# Nanobody design against pseudoazurin

The target is bacterial pseudoazurin.

Target sequence: MKKYLTKTLFLVVCAFSVVSHAAEHTVKMLNSGKNGSMVFEPAVLKVSVGDTVKFEATDGGHNSASIPGLIPAGAKAWQGNLNQDIAVKFDKEGVYVYQCTPHVVLAMVGVVVVGDATNLEEIKQSSAQLQKSFVMNQDRLGTYLATLK

Starting nanobody, numbered sequentially along the chain: QVQLVESGGGLVQAGDSLTLSCAASGRRSGVWTLGWFRQHPGKEREFVASIIVEDGYKYYADSVKGRFTISRDDVKNMVYLQMNSLKPEDTAVYYCAAIRLNPGDEYPLPYVYWGQGTQVTVSS

All structures and outcomes here come from computational predictions of the binding interface, and none was measured.

## 1. Y107E

The swap Y107E, in CDR3, ranked lower than the starting design. The tyrosine had rested against P68 and G69 in a target loop, and with glutamate the complex could not be modelled reliably. Proline and glycine offer an aromatic ring a surface to lie on, but no positive charge to pair with a carboxylate, which may explain the result. The starting sequence remained the working design.

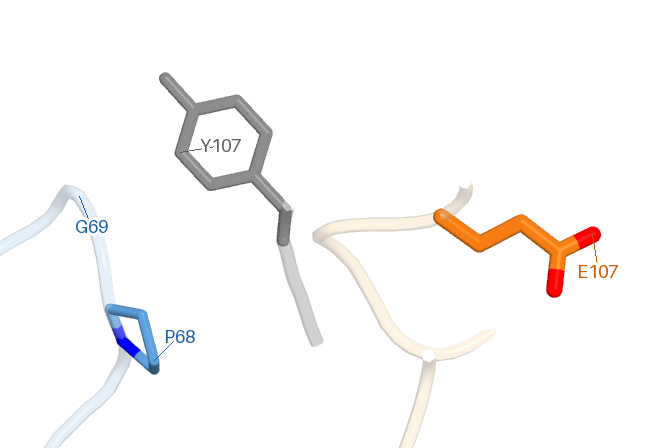
Y107E beside target P68 and G69, with the variant laid onto the earlier design's pose and the old side chain in gray, the new one in orange and target residues in blue. The close-ups each come from a single predicted structure, whose polar contacts are dashed; some don't hold up in repeat predictions, and the text doesn't count them.

## 2. L101Y and P108Y

Together, the CDR3 swaps L101Y and P108Y were expected to enhance affinity greatly. Leucine at binder position 101 had reached only target T101, whereas tyrosine also covered target P102. At position 108, the proline's contact with target P68 disappeared, and the new tyrosine found no lasting partner.

Elsewhere, binder D55 gained a hydrogen bond to target N83 and binder Y57 gained one to the backbone of target G60, while binder Y107 lost touch with target G69. Aromatic rings often sit well against proline, so Y101 is a plausible contributor, but removing the binder's own proline could also have let CDR3 settle differently. Both swaps entered the working design.

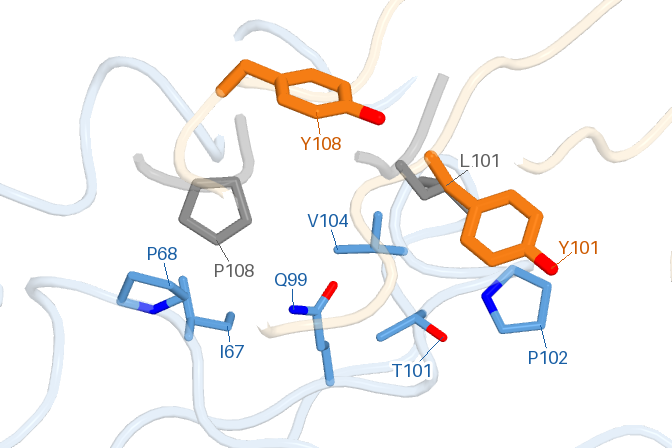
L101Y and P108Y, with target residues including P68, T101 and P102.

## 3. D105E

Lengthening a CDR3 side chain with D105E left the ranking essentially unchanged. The aspartate had only grazed target Q79, and the glutamate made no consistent contact, although binder Y107 picked up target I67. The swap preserved the charge at a peripheral position, so probably little was at stake. D105 stayed.

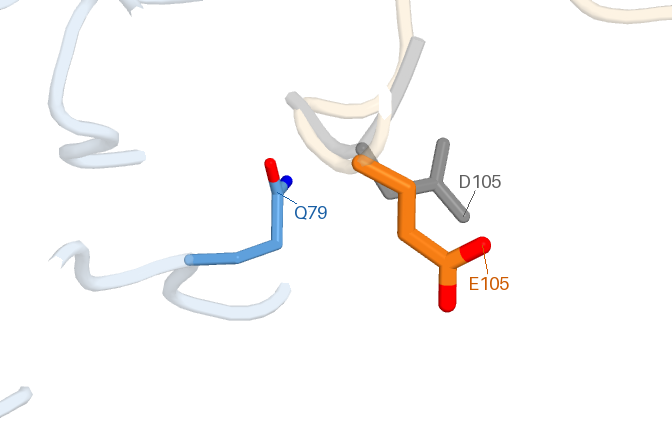
D105E near target Q79.

## 4. Y59R

The predicted effect of Y59R, in CDR2, was strongly negative. The tyrosine had lain against target N31 and M38 and formed a hydrogen bond to the backbone of that asparagine. With arginine, no dependable binding arrangement emerged.

Arginine can donate hydrogen bonds too, but it is flexible and charged, and may be a poor substitute for a hydrophobic surface beside methionine. The working design kept Y59.

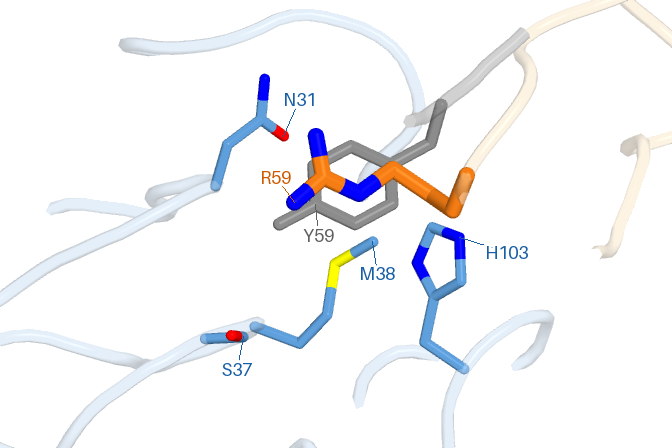
Y59R with target N31, S37, M38 and H103.

## 5. Y101E

Y101E was expected to reduce affinity and was not adopted. Where the binder's tyrosine had spanned target T101 and P102, glutamate reached only the proline. The likely costs were a smaller contact surface and a charge placed against uncharged residues. Because this swap came alone, it showed that the choice of side chain at binder position 101 mattered to the prediction.

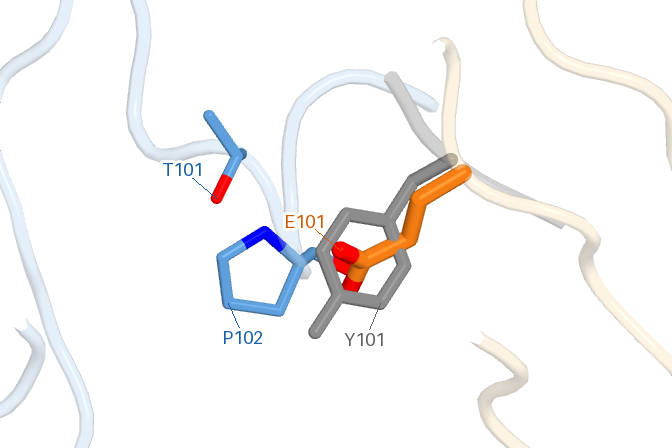
Y101E beside target T101 and P102.

## 6. G104L

With G104L in CDR3, the variant ranked lower. The glycine had been in marginal contact with target Q79 and T101, and leucine, despite its size, engaged nothing consistently. Glycine allows backbone angles that other residues find strained, so the loop may have needed it to turn, though the contacts alone do not establish this. G104 was retained.

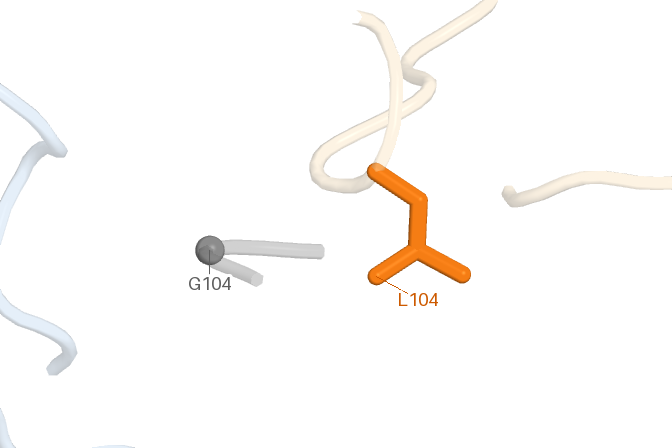
G104L, with the old binder laid onto the new pose and no target residue close enough to be drawn.

## 7. I99V and Y108W

The CDR3 pair I99V and Y108W had a positive predicted effect. Valine preserved the isoleucine's hydrophobic contact with target V105 using a slightly smaller side chain. Tryptophan at binder position 108, like the tyrosine before it, had no regular partner on the target.

These contacts do not explain the gain, and it could not be assigned to either swap. The working design now carried V99, Y101 and W108.

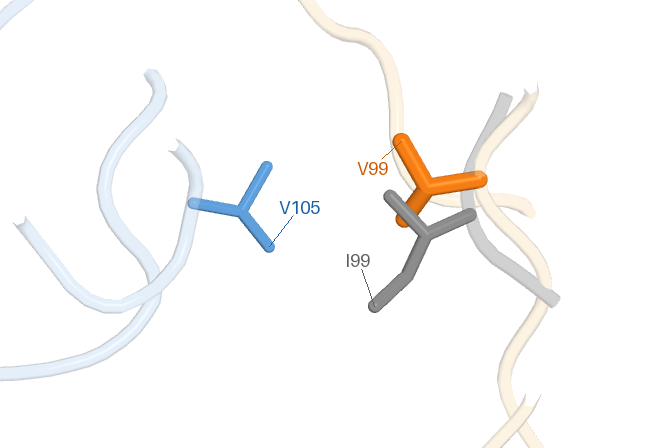
I99V next to target V105.

## 8. D55N and P110Y

Combining D55N in CDR2 with P110Y in CDR3 ranked far lower, and the variant's placement on the target was uncertain. Binder D55 had been hydrogen bonded to target N83. Binder P110 had nestled among target V104, V105, L130 and S133, where a loop meets a helix.

Asparagine can still form hydrogen bonds, so the proline swap looks the more disruptive: it put a large ring into a close-fitting site and removed a backbone constraint. That remains an inference, since the swaps came together. Neither was kept.

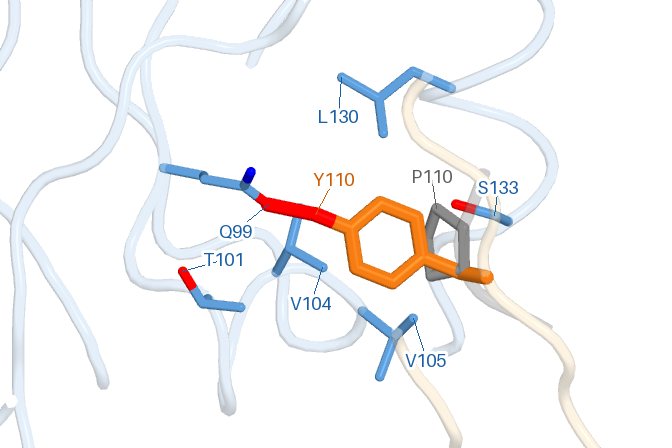
P110Y among target residues including V104, V105, L130 and S133.

## 9. K58I and Y101L

K58I in CDR2, paired with the reversion Y101L, was predicted to reduce affinity. Neither lysine nor isoleucine at binder position 58 engaged the target consistently. Leucine at 101 still touched target T101 and P102, but the backbone of binder P103 lost its hydrogen bond to target Q79, and binder V112 lost contact with target V135.

The tyrosine may help hold the rest of CDR3 in place, although K58I could have shared in the decline. The working design stayed as it was.

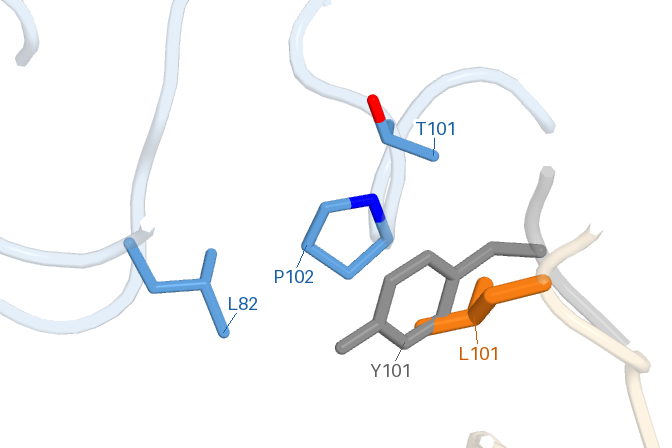
Y101L with target L82, T101 and P102.

## 10. R28I

The CDR1 swap R28I ranked lower and was set aside. Neither side chain had a persistent contact with the target, and the only change at the interface was that binder W108 reached target P68. The contacts leave the decline unexplained. A position away from the interface was evidently not free to take any residue.

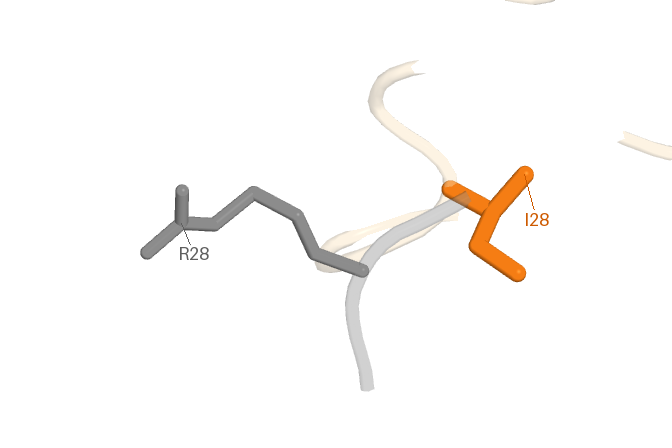
R28I, with no target residue near enough to be shown.

## 11. T33H and Y57H

For T33H in CDR1 together with Y57H in CDR2, the predicted effect was negative and large. Histidine at binder position 33 preserved the threonine's hydrogen bond to the backbone of target P102. At position 57, tyrosine had covered target G60, G61 and N83, whereas histidine merely brushed N83.

The surrounding contacts also shifted. Binder I52 lost target G61, and binder D55 lost its hydrogen bond to target N83. Binder Y59 traded its hydrogen bond to the target N31 backbone for one to the G61 backbone, and came against target G61 and H103.

Glycines leave the backbone exposed for a broad ring to lie on, so the smaller, more polar histidine at 57 may have unsettled CDR2. A contribution from T33H could not be excluded, and both swaps were dropped.

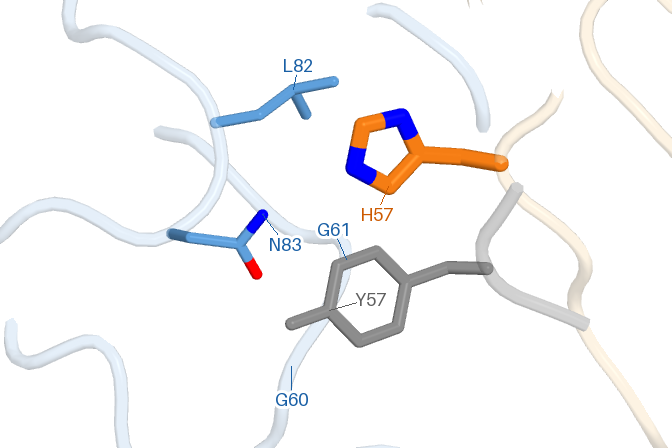
Y57H beside target G60, G61, L82 and N83.

## 12. I52F and Y57L

A large reduction in affinity was expected from the CDR2 swaps I52F and Y57L. Binder I52 had fitted against target G61, P102 and H103, while binder Y57 covered the adjoining G60, G61 and N83. The variant could not be positioned with any certainty.

Phenylalanine may have crowded the first site, and leucine lacked the flat ring and hydroxyl available at the second. Keeping both positions hydrophobic was not enough, which suggests that shape mattered. The working design retained I52 and Y57.

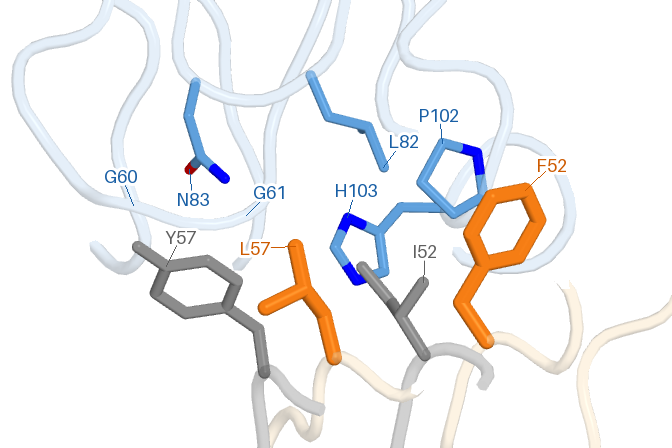
I52F and Y57L, with target residues including G60, G61, N83, P102 and H103.

## 13. Y59I and Y107V

Y59I and Y107V together had a neutral predicted effect. Isoleucine at binder position 59 kept the contacts with target N31 and M38 but gave up the tyrosine's hydrogen bonds to target S37 and the N31 backbone. Valine at 107 sat against target P68, which the tyrosine had only skimmed in the working design. In the binder framework, F37 gained target M136 and F47 gained target M38.

New hydrophobic contacts may have offset the lost hydrogen bonds. Set beside Y59R and Y107E, this suggests that both positions accept a nonpolar replacement more readily than a charged one. With no advantage, the pair was not carried forward.

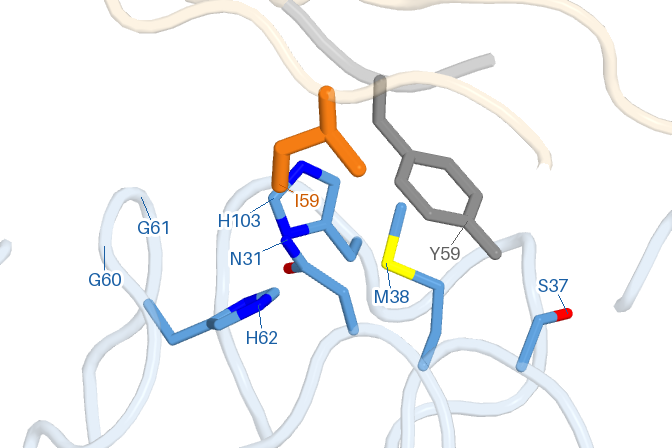
Y59I with target residues including N31, S37 and M38.

## 14. V31N

V31N, in CDR1, was expected to enhance affinity. Neither the binder's valine nor its new asparagine made a sustained contact with the target, so the contacts offer no explanation. A polar residue may better suit the loop's shape or its exposure to solvent, but that is conjecture. V31N joined the working design.

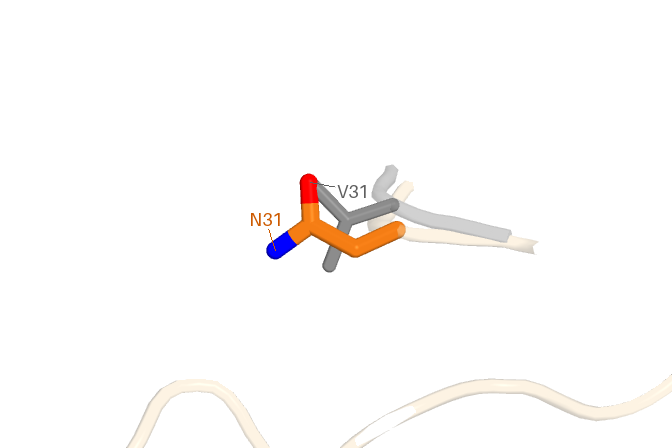
The binder swap V31N, with no target residue within drawing range.

## 15. N102H

The CDR3 variant N102H ranked about level with the working design. The asparagine had made only glancing contact with target T101, and histidine formed no stable interaction. Unlike its neighbour Y101, this binder position appeared to contribute little directly. N102 remained.

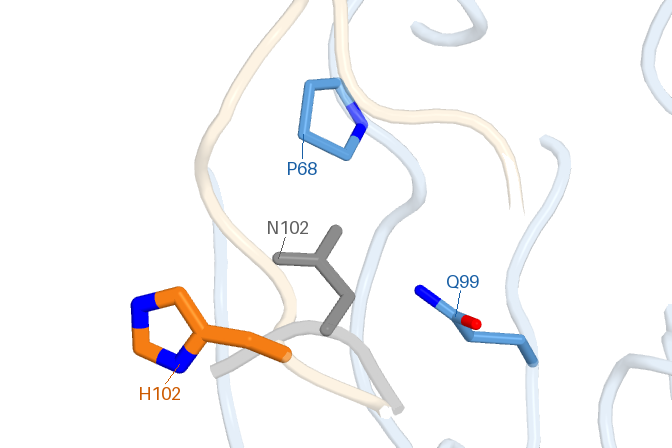
N102H near target P68 and Q99.

## 16. I52L and V112I

Two conservative swaps, I52L in CDR2 and V112I in CDR3, ranked lower in combination. Leucine kept the contacts with target G61, P102 and H103 and added L82. Isoleucine at binder position 112 held target V135 but lost V105. Meanwhile, binder W108 came against target I67, P68 and L130, and binder Y107 lost P68.

The extra contacts did not produce a better prediction. Altered side-chain shapes may have nudged the loops into a poorer fit, and neither swap was adopted.

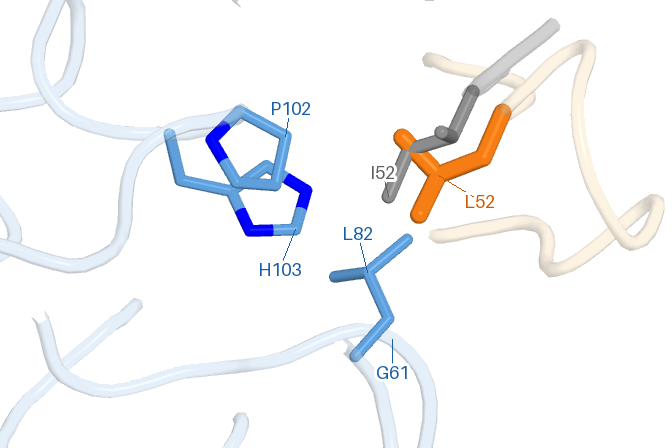
I52L with target G61, L82, P102 and H103.

## 17. Y101V and P110Q

The predicted effect of Y101V with P110Q was sharply negative. Valine at binder position 101 still reached target T101 and P102, but glutamine at 110 maintained none of the proline's contacts with target V104, V105, L130 and S133. Binder I52 also lost target H103, binder Y107 lost target P68, and binder L109 lost target L130.

A flexible, polar side chain probably suits this largely hydrophobic site poorly. Both variants that replaced P110 fell steeply, although each carried a second swap, and here the removal of Y101 may have added to the loss. The working design was unchanged.

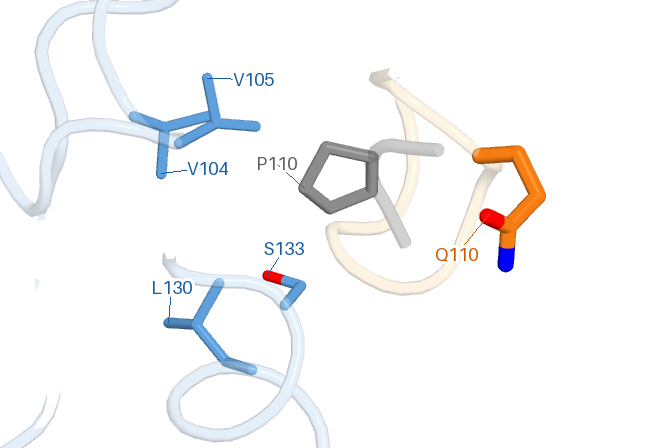
P110Q with target V104, V105, L130 and S133.

## 18. W108Y and V112I

W108Y with V112I made no appreciable difference to predicted affinity and was not carried forward. Neither aromatic residue at binder position 108 held a consistent contact, and this time isoleucine at 112 preserved the valine's contacts with both target V105 and V135.

This apparent tolerance of V112I points toward I52L as the cause of the decline in variant 16. The inference is tentative, because position 108 also differed.

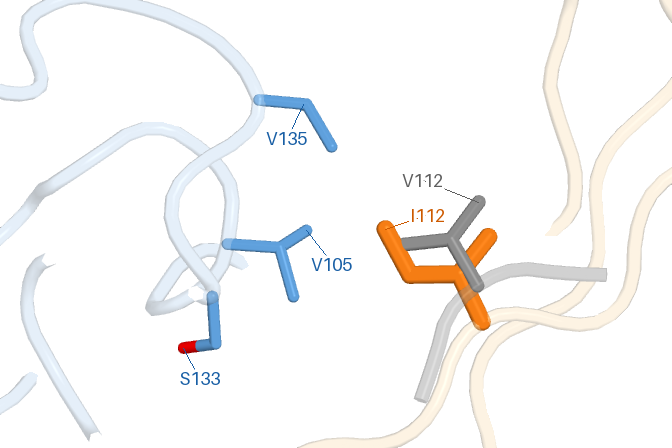
V112I beside target V105, S133 and V135.

## The final design and what the target favors

The best design overall was variant 14, which differed from the start by V31N, I99V, L101Y and P108W. It ranked far higher than the starting nanobody, and its interface was predicted with confidence.

Final sequence: QVQLVESGGGLVQAGDSLTLSCAASGRRSGNWTLGWFRQHPGKEREFVASIIVEDGYKYYADSVKGRFTISRDDVKNMVYLQMNSLKPEDTAVYYCAAVRYNPGDEYWLPYVYWGQGTQVTVSS

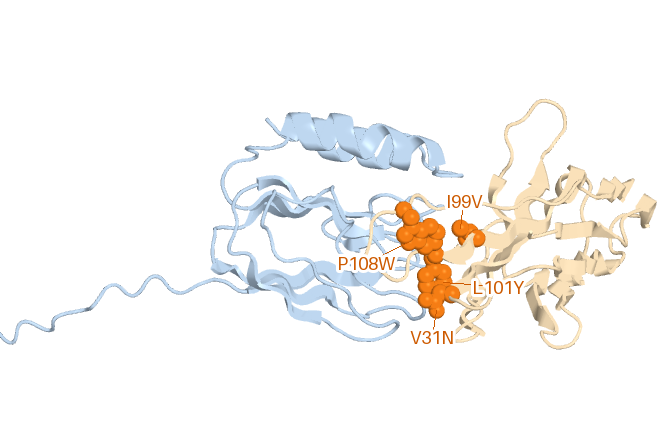
The whole final complex, with the target in pale blue, the binder in pale orange and side chains that differ from the start as orange spheres.

The predictions favor a binder that covers the target's hydrophobic loop and helix surface with closely fitting nonpolar side chains. Binder P110 sat among target V104, V105, L130 and S133, with L109 alongside against target Q129 and L130. Small branched residues at binder positions 99 and 112 met target V105. The framework aromatics F37, F47 and W114, which were never varied, covered target L106, V135 and M136.

Around the target's T101, P102 and H103, the predictions favor tyrosine at binder position 101 and isoleucine at 52, with binder T33 hydrogen bonded to the target P102 backbone. The neighbouring loops appear to suit a broad ring at binder position 57 over target G60 and G61, and a hydrogen-bonding partner such as D55 for target N83. Uncharged side chains with hydrophobic surface are favored at binder position 59, against target M38, and at 107, against target P68. Away from direct contact, the predictions preferred R28, N31 and G104 in the binder, for reasons the contacts did not settle.

The clearest changes to avoid are the charged swaps Y59R, Y101E and Y107E, each of which ranked lower on its own. The predictions also argue against replacing P110, Y57 or I52, though that evidence came only from paired swaps.